# Fitting a nanobody to a DUF3006 protein

How does a binder cover exposed hydrophobic side chains while satisfying the charged and polar groups between them? This site, on a DUF3006 domain-containing protein from unclassified Halobacteriales, sets valine, isoleucine and tyrosine beside arginine and asparagine.

Target sequence: MVQCWLVERDYGSRNLITLVYATPDGEREHRKEIPVTAIRNGAVTVTAAKAIDETDLTAAADPDRYRQEIERLRDEHEPDDTL

Starting nanobody (VHH): QVQLVESGGGLVQAGGSLRLSCAASRSIWGIGLMGWYRQAPGKQRELVADISLDGSTEYADSVKGRFTIARDNAKNTAYLQMNSLKPEDTAVYYCNAFAYGRYFKFLWGQGTQVTVSS

Co-folded model of the target and the binder:
């Protein structure tokens, strides 16, 4: 399990939300789509950080940008803050 | 800063019509899924209708064929046309919308009363 930080969130036209959590070095990511209704009904909480199994991580799309975003997030948030 | 402003409720005879409106005030952020829930006294809040950004809609079975949801994306406003109203439709109707961008959460309106007399 690695603590990963929310570096991207995006809303798609089909009510799907993309969430990307990245490792602190910005090199690996977990990318997931969820229905926005999962937020409305409380099935998913969007937190600043999550523990993610290393086997679920893949190469990050934008490591340099993700490192910068994680630095900002850690300065502004506790890991379990809802964003 | 972003608020949902609801209007259009009231008292109507069975078989009548009402049109509800829900506008997102002064949002520089995107507004995604919009819709209505309703709650009658002593009952749980239930979905009435949703409309997504691309115009796709979903309706509760109890209102299909009678209610129509639409949206005007330029105004960040949704409309619920309620036809062939029944006493069972009496409830407080709550607008619901997902704000995205810097905000990333659902907003709820304060509710508007719809009363259908027999």
């Amino acid at each position: 399990m690695v603590q990963c930080w929310l570096v991207e969130r995006d809303y798609g036209s089909r009510n799907l939300i993309t969430l990307v959590y990245a490792t602190p070095d910005g090199e690996r990511e977990h990318r997931k789509e969820i229905p926005v209704t999962a937020i409305r009904n409380g099935a998913v909480t969007v937190t600043a950080a999550k523990a993610i199994d290393e086997t679920d991580l893949t190469a990050a799309a934008d490591p340099d940008r993700y490192r910068q975003e994680i630095e900002r997030l850690r300065d502004e948030h506790e890991p379990d803050d809802t964003l | 800063q972003v608020q949902l402003v609801e209007s259009g409720g009231g008292l109507v005879q069975a078989g009548g019509s009402l049109r509800l409106s829900c506008a997102a005030s002064r949002s520089i952020w995107g507004i995604g899924l919009m819709g209505w829930y309703r709650q009658a006294p002593g009952k749980q809040r239930e979905l009435v209708a949703d409309i997504s950004l691309d115009g796709s809609t979903e309706y509760a079975d109890s209102v299909k064929g009678r209610f129509t949801i639409a949206r005007d994306n330029a105004k960040n406003t949704a409309y619920l046309q309620m036809n062939s109203l029944k006493p069972e439709d009496t409830a407080v109707y709550y607008c619901n919308a997902f704000a995205y961008g810097r905000y990333f959460k659902f907003l709820w309106g304060q509710g508007t009363q719809v009363t259908v007399s027999s």

All structures and effects on binding are computational predictions, not measurements. Numbering is sequential along each chain, with no antibody scheme. Target residues are labelled as such, and all others belong to the binder. Each mutant is compared with its parent, the best design so far.

Initially, framework Y37, D50 in CDR2 and N96 in CDR3 make polar contacts with target R40, while all three CDR loops meet target Y11.

## 1. D50S and F104L

D50 forms a salt bridge with target R40, and F104 in CDR3 rests against target R9, D10 and I17. The binder bearing D50S and F104L is predicted to perform like the parent, which stays.

S50 has no stable contact, L104 trades target D10 for target V46, and F106 loses target I39. The mutations may each be neutral, or their effects may cancel.

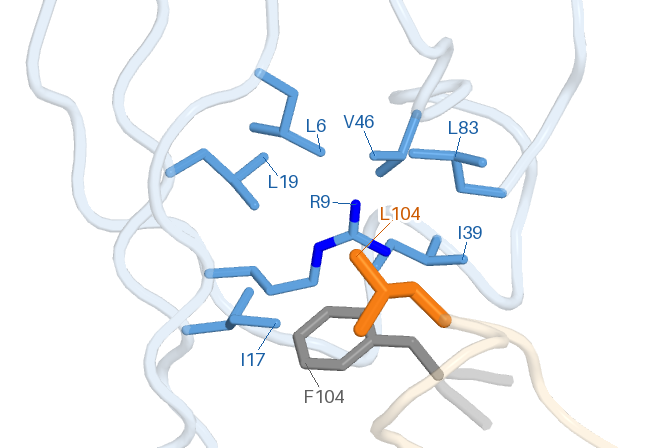
F104L among target L6, R9, I17, L19, I39, V46 and L83, with the old side chain gray, the new one orange and target residues blue. Here and below, any dashes link polar atoms that lie close in one sampled model; only those that persist from model to model count as bonds in the text.

## 2. L53I and Y100V

L53 in CDR2 and Y100 in CDR3 both lie against target Y11. Computationally, the binder carrying L53I and Y100V binds less favorably than the parent and is dropped.

No reliable pose emerges. Side chains that branch near the backbone may cover the tyrosine less well, but neither mutation can be blamed alone.

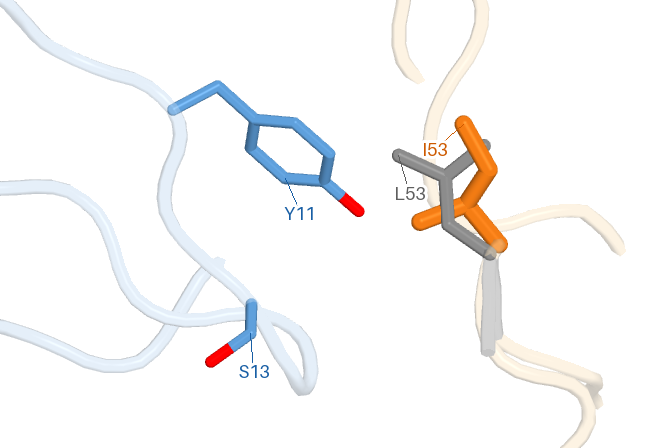
L53I beside target Y11 and S13.

## 3. F98L

F98 in CDR3 spans target Y11, I17, V36 and I39. F98L is predicted to reduce affinity sharply relative to the parent, so F98 stays.

The mutant cannot be placed with confidence. Leucine is still hydrophobic, which suggests that this patch needs the reach and flat face of a ring.

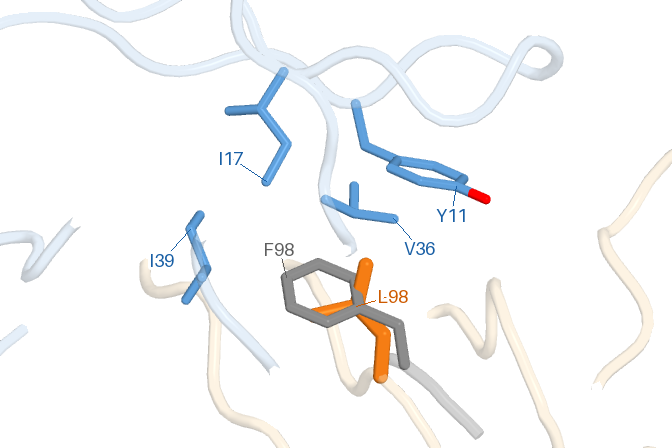
F98L with target Y11, I17, V36 and I39.

## 4. S52N

S52 in CDR2 only grazes target N15. With S52N, modelled binding holds, and the parent is unchanged.

The longer asparagine settles against target N15. Any benefit may be offset by the cost of removing water from its amide.

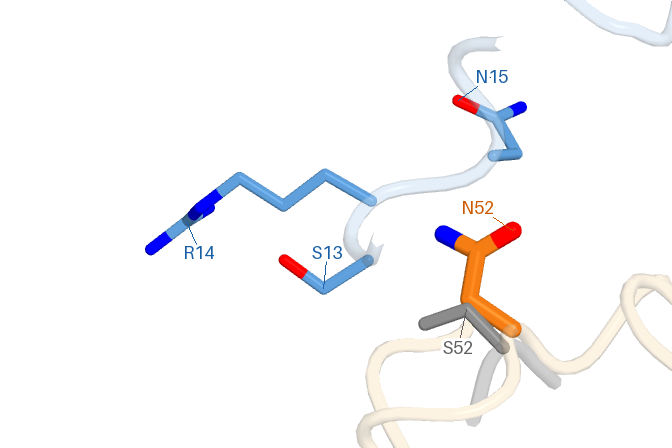
S52N near target S13, R14 and N15.

## 5. G32Y

G32 in CDR1 makes glancing contact with target Y11. The G32Y mutant is expected to bind far less tightly than the parent and is discarded.

Its bound arrangement is uncertain. There may be no room for a ring, or the loop may need a backbone conformation that glycine adopts most easily.

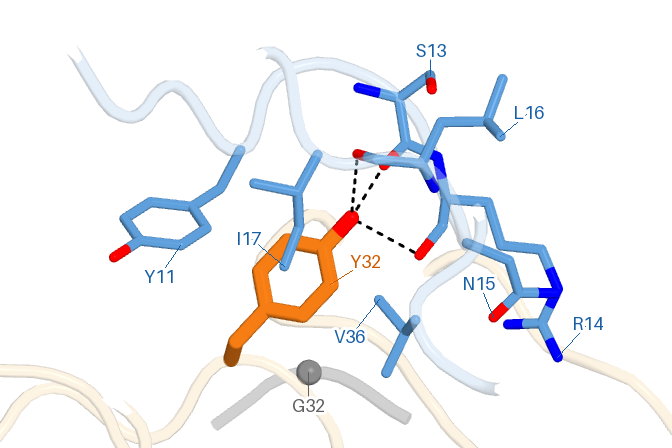
G32Y with target Y11, S13, R14, N15, L16, I17 and V36.

## 6. L53F and G101H

L53 contacts target Y11, while G101 in CDR3 brushes target R9. The binder bearing L53F and G101H falls far below the parent in predicted binding, and neither mutation is kept.

There is no dependable pose to inspect. Added bulk at either position, or both, could crowd the interface.

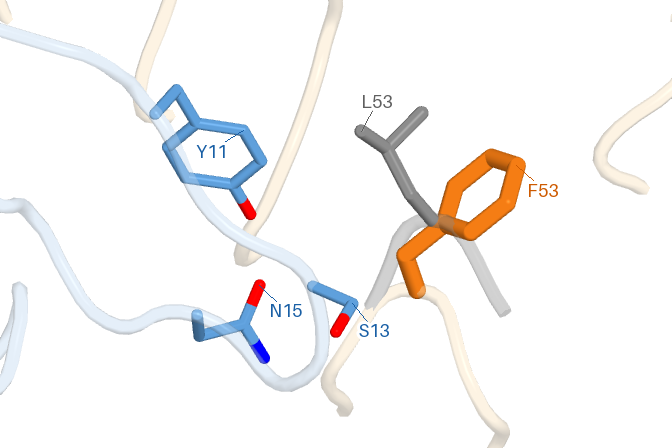
L53F near target Y11, S13 and N15.

## 7. I28D and F98Y

I28 in CDR1 has no lasting target contact, whereas F98 covers target Y11, I17, V36 and I39. Computationally, the binder carrying I28D and F98Y binds comparably to the parent, which stays.

D28 also makes no stable contact. Y98 keeps the old partners except target I39, and F104 loses target D10. Set beside F98L, this suggests that the ring matters and an added hydroxyl is tolerable.

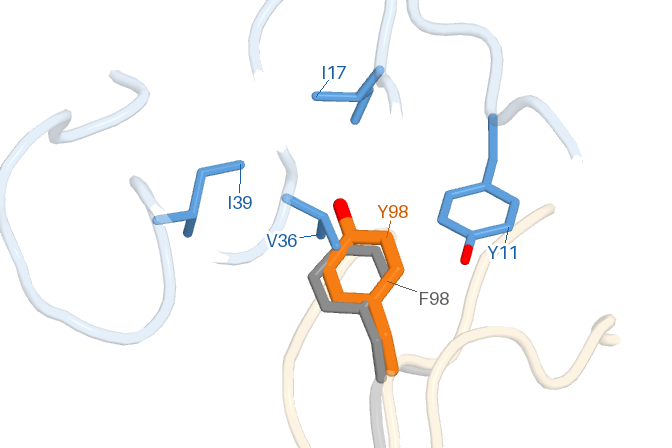
F98Y with target Y11, I17, V36 and I39.

## 8. E58I

E58 in CDR2 has no regular partner on the target. E58I is predicted to enhance affinity over the parent, and this mutant becomes the new parent.

I58 has no regular partner either, so contacts do not explain the gain. Removing a negative charge or stabilizing the local strand might help indirectly.

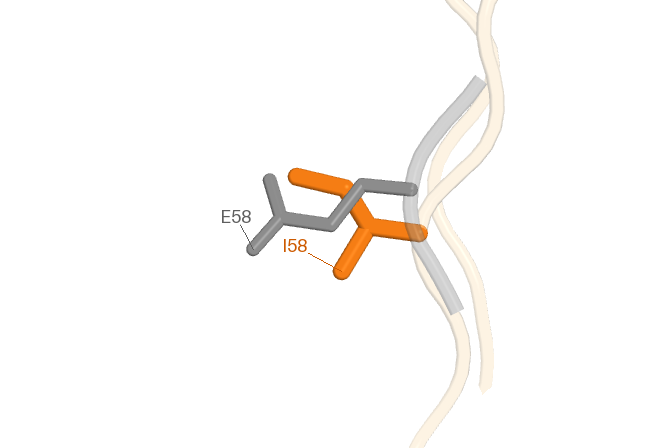
E58I, with no target residue close enough to draw.

## 9. S52N

In the E58I parent, S52 hydrogen-bonds to target N15. When S52N is made in this background, predicted binding holds, and serine is retained.

N52 hydrogen-bonds to target Y11 instead, and F98 loses target I17. Exchanging polar partners apparently brings little net change.

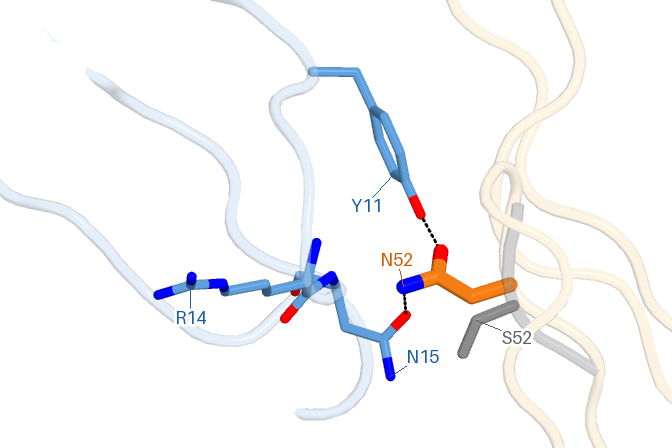
S52N beside target Y11, R14 and N15.

## 10. Y100F

Y100 leans on target Y11. The Y100F mutant is expected to bind about as tightly as the parent and does not replace it.

F100 preserves the contact, suggesting that the hydroxyl contributes little.

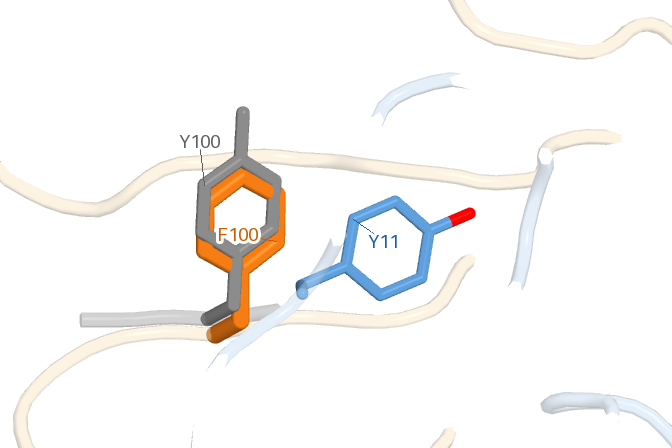
Y100F next to target Y11.

## 11. L33M

L33 in CDR1 hydrogen-bonds through its backbone to target Y11 and fits against target N15 and V36. The binder bearing L33M is predicted to underperform the parent, so leucine stays.

M33 keeps these contacts and also reaches target T37. The contacts alone do not explain the loss, although flexible methionine may cost more to hold in place than branched leucine.

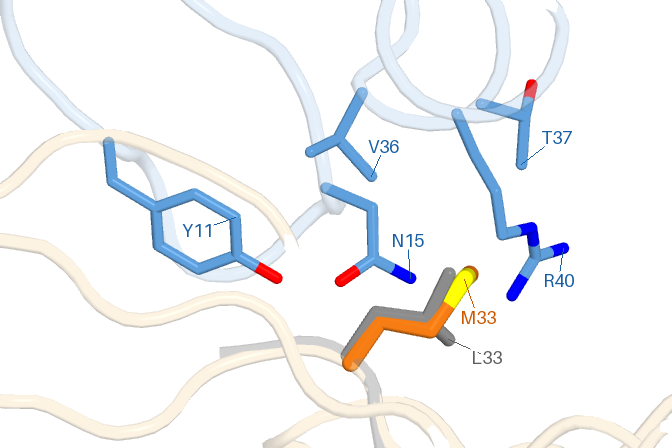
L33M among target Y11, N15, V36, T37 and R40.

## 12. F104L and K105R

F104 touches target R9, D10 and I17, while its CDR3 neighbor K105 has no stable contact. Computationally, the binder carrying F104L and K105R binds more favorably than the parent. Both mutations join E58I in the new parent.

L104 meets target R9, I17 and V46, and R105 hydrogen-bonds to the backbone of target T82. G101 gains a backbone hydrogen bond to target R9, and Y103 reaches target L83. Arginine may help secure the target's C-terminal end, but neither mutation is tested alone, so the credit belongs to the pair.

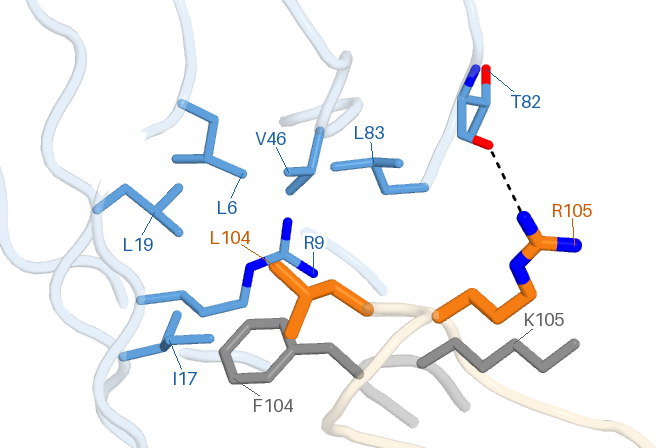
F104L and K105R with target L6, R9, I17, L19, V46, T82 and L83.

## 13. L53W

In this parent, L53 only skims target Y11 and S13. L53W is predicted to reduce affinity and is not carried forward.

W53 spreads over target Y11, G12, S13 and R14, and R105 gains a hydrogen bond to the backbone of target L83. More contact need not help: the indole may shield a largely polar stretch from water without replacing its hydrogen bonds.

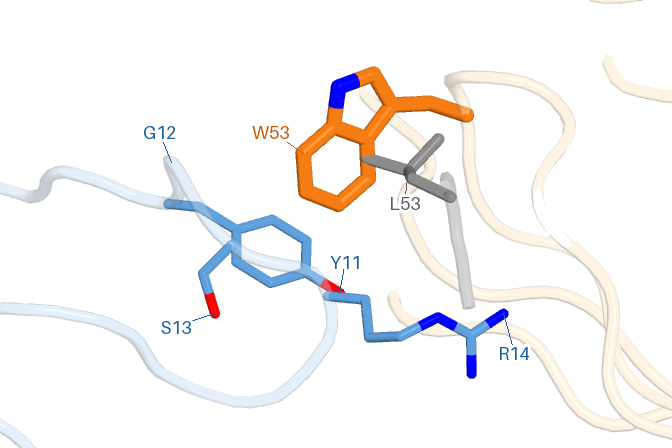
L53W alongside target Y11, G12, S13 and R14.

## 14. G32Y

G32 still lies just within reach of target Y11. With G32Y in the current parent, modelled binding worsens greatly, and glycine stays.

Again no trustworthy pose results. The same outcome in both backgrounds points to a local limit on space or backbone shape.

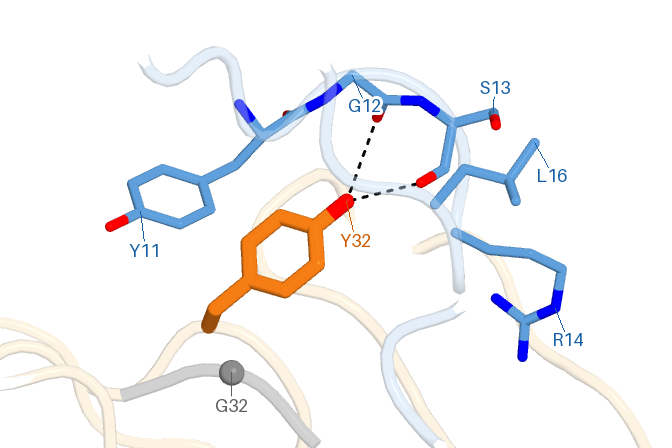
G32Y with target Y11, G12, S13, R14 and L16.

## 15. L33F

L33 sits against target N15 and V36, its backbone bonded to target Y11. The L33F mutant is expected to bind far less tightly than the parent and is set aside.

F33 keeps the backbone bond and target N15 but shifts from target V36 to target R40. That arginine loses its salt bridge with D50 and its packing with Y37, while F98 loses target I39. The ring probably intrudes on the arginine's polar network.

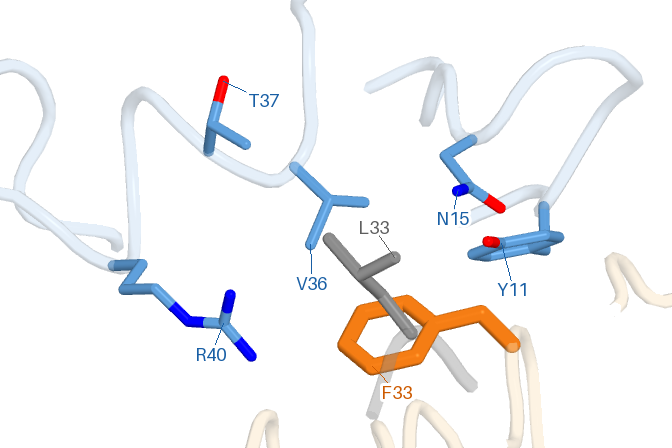
L33F among target Y11, N15, V36, T37 and R40.

## 16. L33Q

Glutamine now replaces the same leucine, which contacts target Y11, N15 and V36. The binder bearing L33Q is predicted to underperform the parent by a wide margin, so L33 remains.

Q33 keeps target Y11 and N15 but leaves target V36 and hydrogen-bonds to target R40. D50 loses its salt bridge and bonds to target N15. New contacts from Y103 to target H77 and from R105 to the backbone of target L83 evidently do not compensate. Both severe losses at position 33 give up target V36 and the salt bridge, which may explain why methionine, keeping both, costs less.

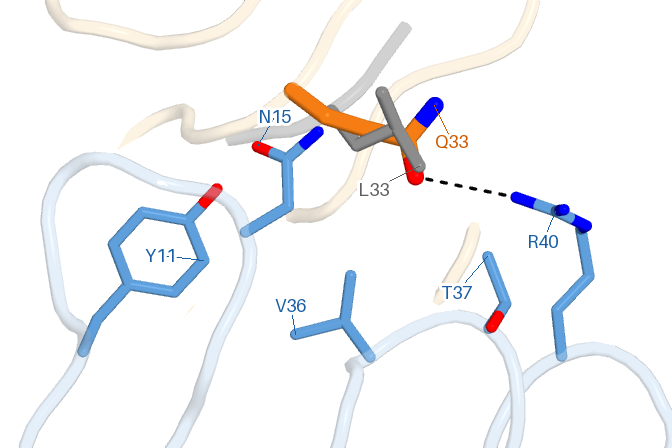
L33Q among target Y11, N15, V36, T37 and R40.

## 17. G101R

G101 makes a backbone hydrogen bond to target R9. Compared with the parent, G101R is predicted to enhance affinity, and it is carried forward.

R101 keeps that bond without adding a side-chain contact. L104 moves from target I17 to target L83, and R102 loses its backbone bond to target R9. These shifts offer no clear explanation, though altered loop shape or added positive charge may contribute.

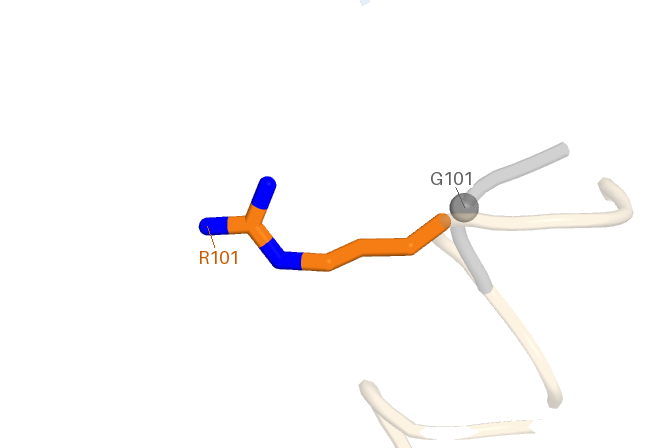
G101R, with no target residue near enough to appear.

## 18. W29S

W29 in CDR1 makes no sustained contact with the target. With W29S, computed binding holds, and the parent stays.

S29 is likewise unengaged, although F106 loses target I39. The large ring seems dispensable for this interface.

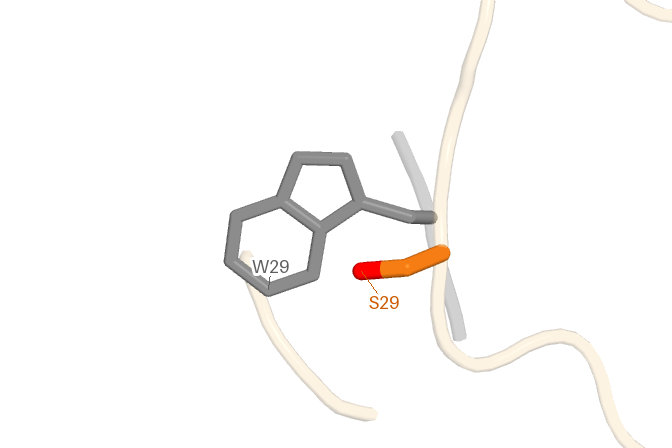
W29S, with no target residue within drawing range.

## 19. G30R

G30, also in CDR1, has no stable target partner. The G30R mutant is expected to bind far less tightly than the parent and is dropped.

R30 finds no partner, and R102 regains its backbone bond to target R9, so contacts do not account for the loss. Glycine may permit the loop shape that positions G32 and L33.

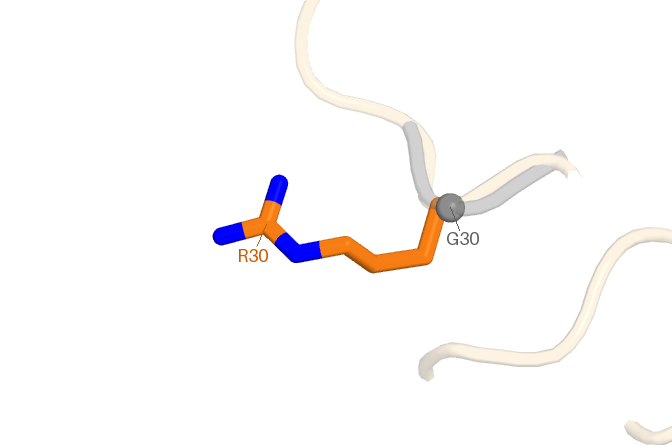
G30R, with no target residue close enough to show.

## What this target wants

The best design carries E58I, G101R, F104L and K105R. It is predicted to bind far better than the starting nanobody, and its interface is modelled with confidence.

Final sequence: QVQLVESGGGLVQAGGSLRLSCAASRSIWGIGLMGWYRQAPGKQRELVADISLDGSTIYADSVKGRFTIARDNAKNTAYLQMNSLKPEDTAVYYCNAFAYRRYLRFLWGQGTQVTVSS

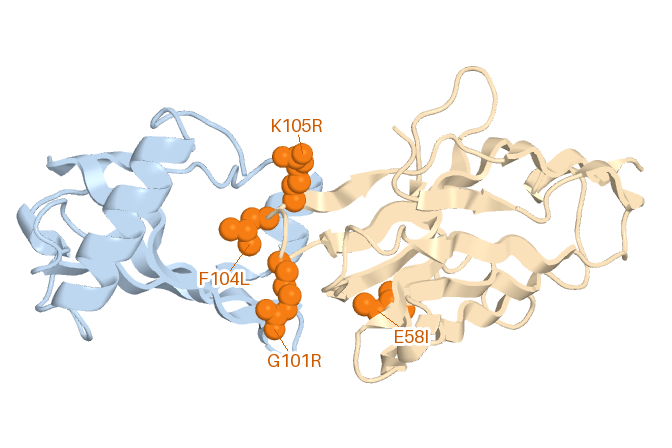
The final complex, with the target pale blue, the binder pale orange and side chains that differ from the start as orange spheres.

The predictions favor a closely fitted hydrophobic center. An aromatic ring at position 98 covers target Y11, I17, V36 and I39, with F106 alongside on target V36, I39 and R40. Position 33 prefers leucine to methionine, phenylalanine or glutamine. L53 and Y100 flank target Y11, and phenylalanine serves about equally well at 100.

Around this center, the favored design supplies polar partners: Y37, D50 and N96 for target R40, and a small polar residue at 52 near target N15. The salt bridge's own value remains uncertain, since D50S is tolerated alongside F104L. In CDR3, R101 and Y103 make backbone hydrogen bonds to target R9. Leucine at 104 and arginine at 105 are favored as a pair, the first against target R9, V46 and L83, the second bonded to the backbone of target L83. Isoleucine at 58 and arginine at 101 improve predicted binding without evident side-chain contacts.

The predictions argue against large residues in place of G30 or G32, tryptophan at 53, loss of the ring at 98, and side chains at 33 that intrude on target R40. They reward fit more consistently than added contact.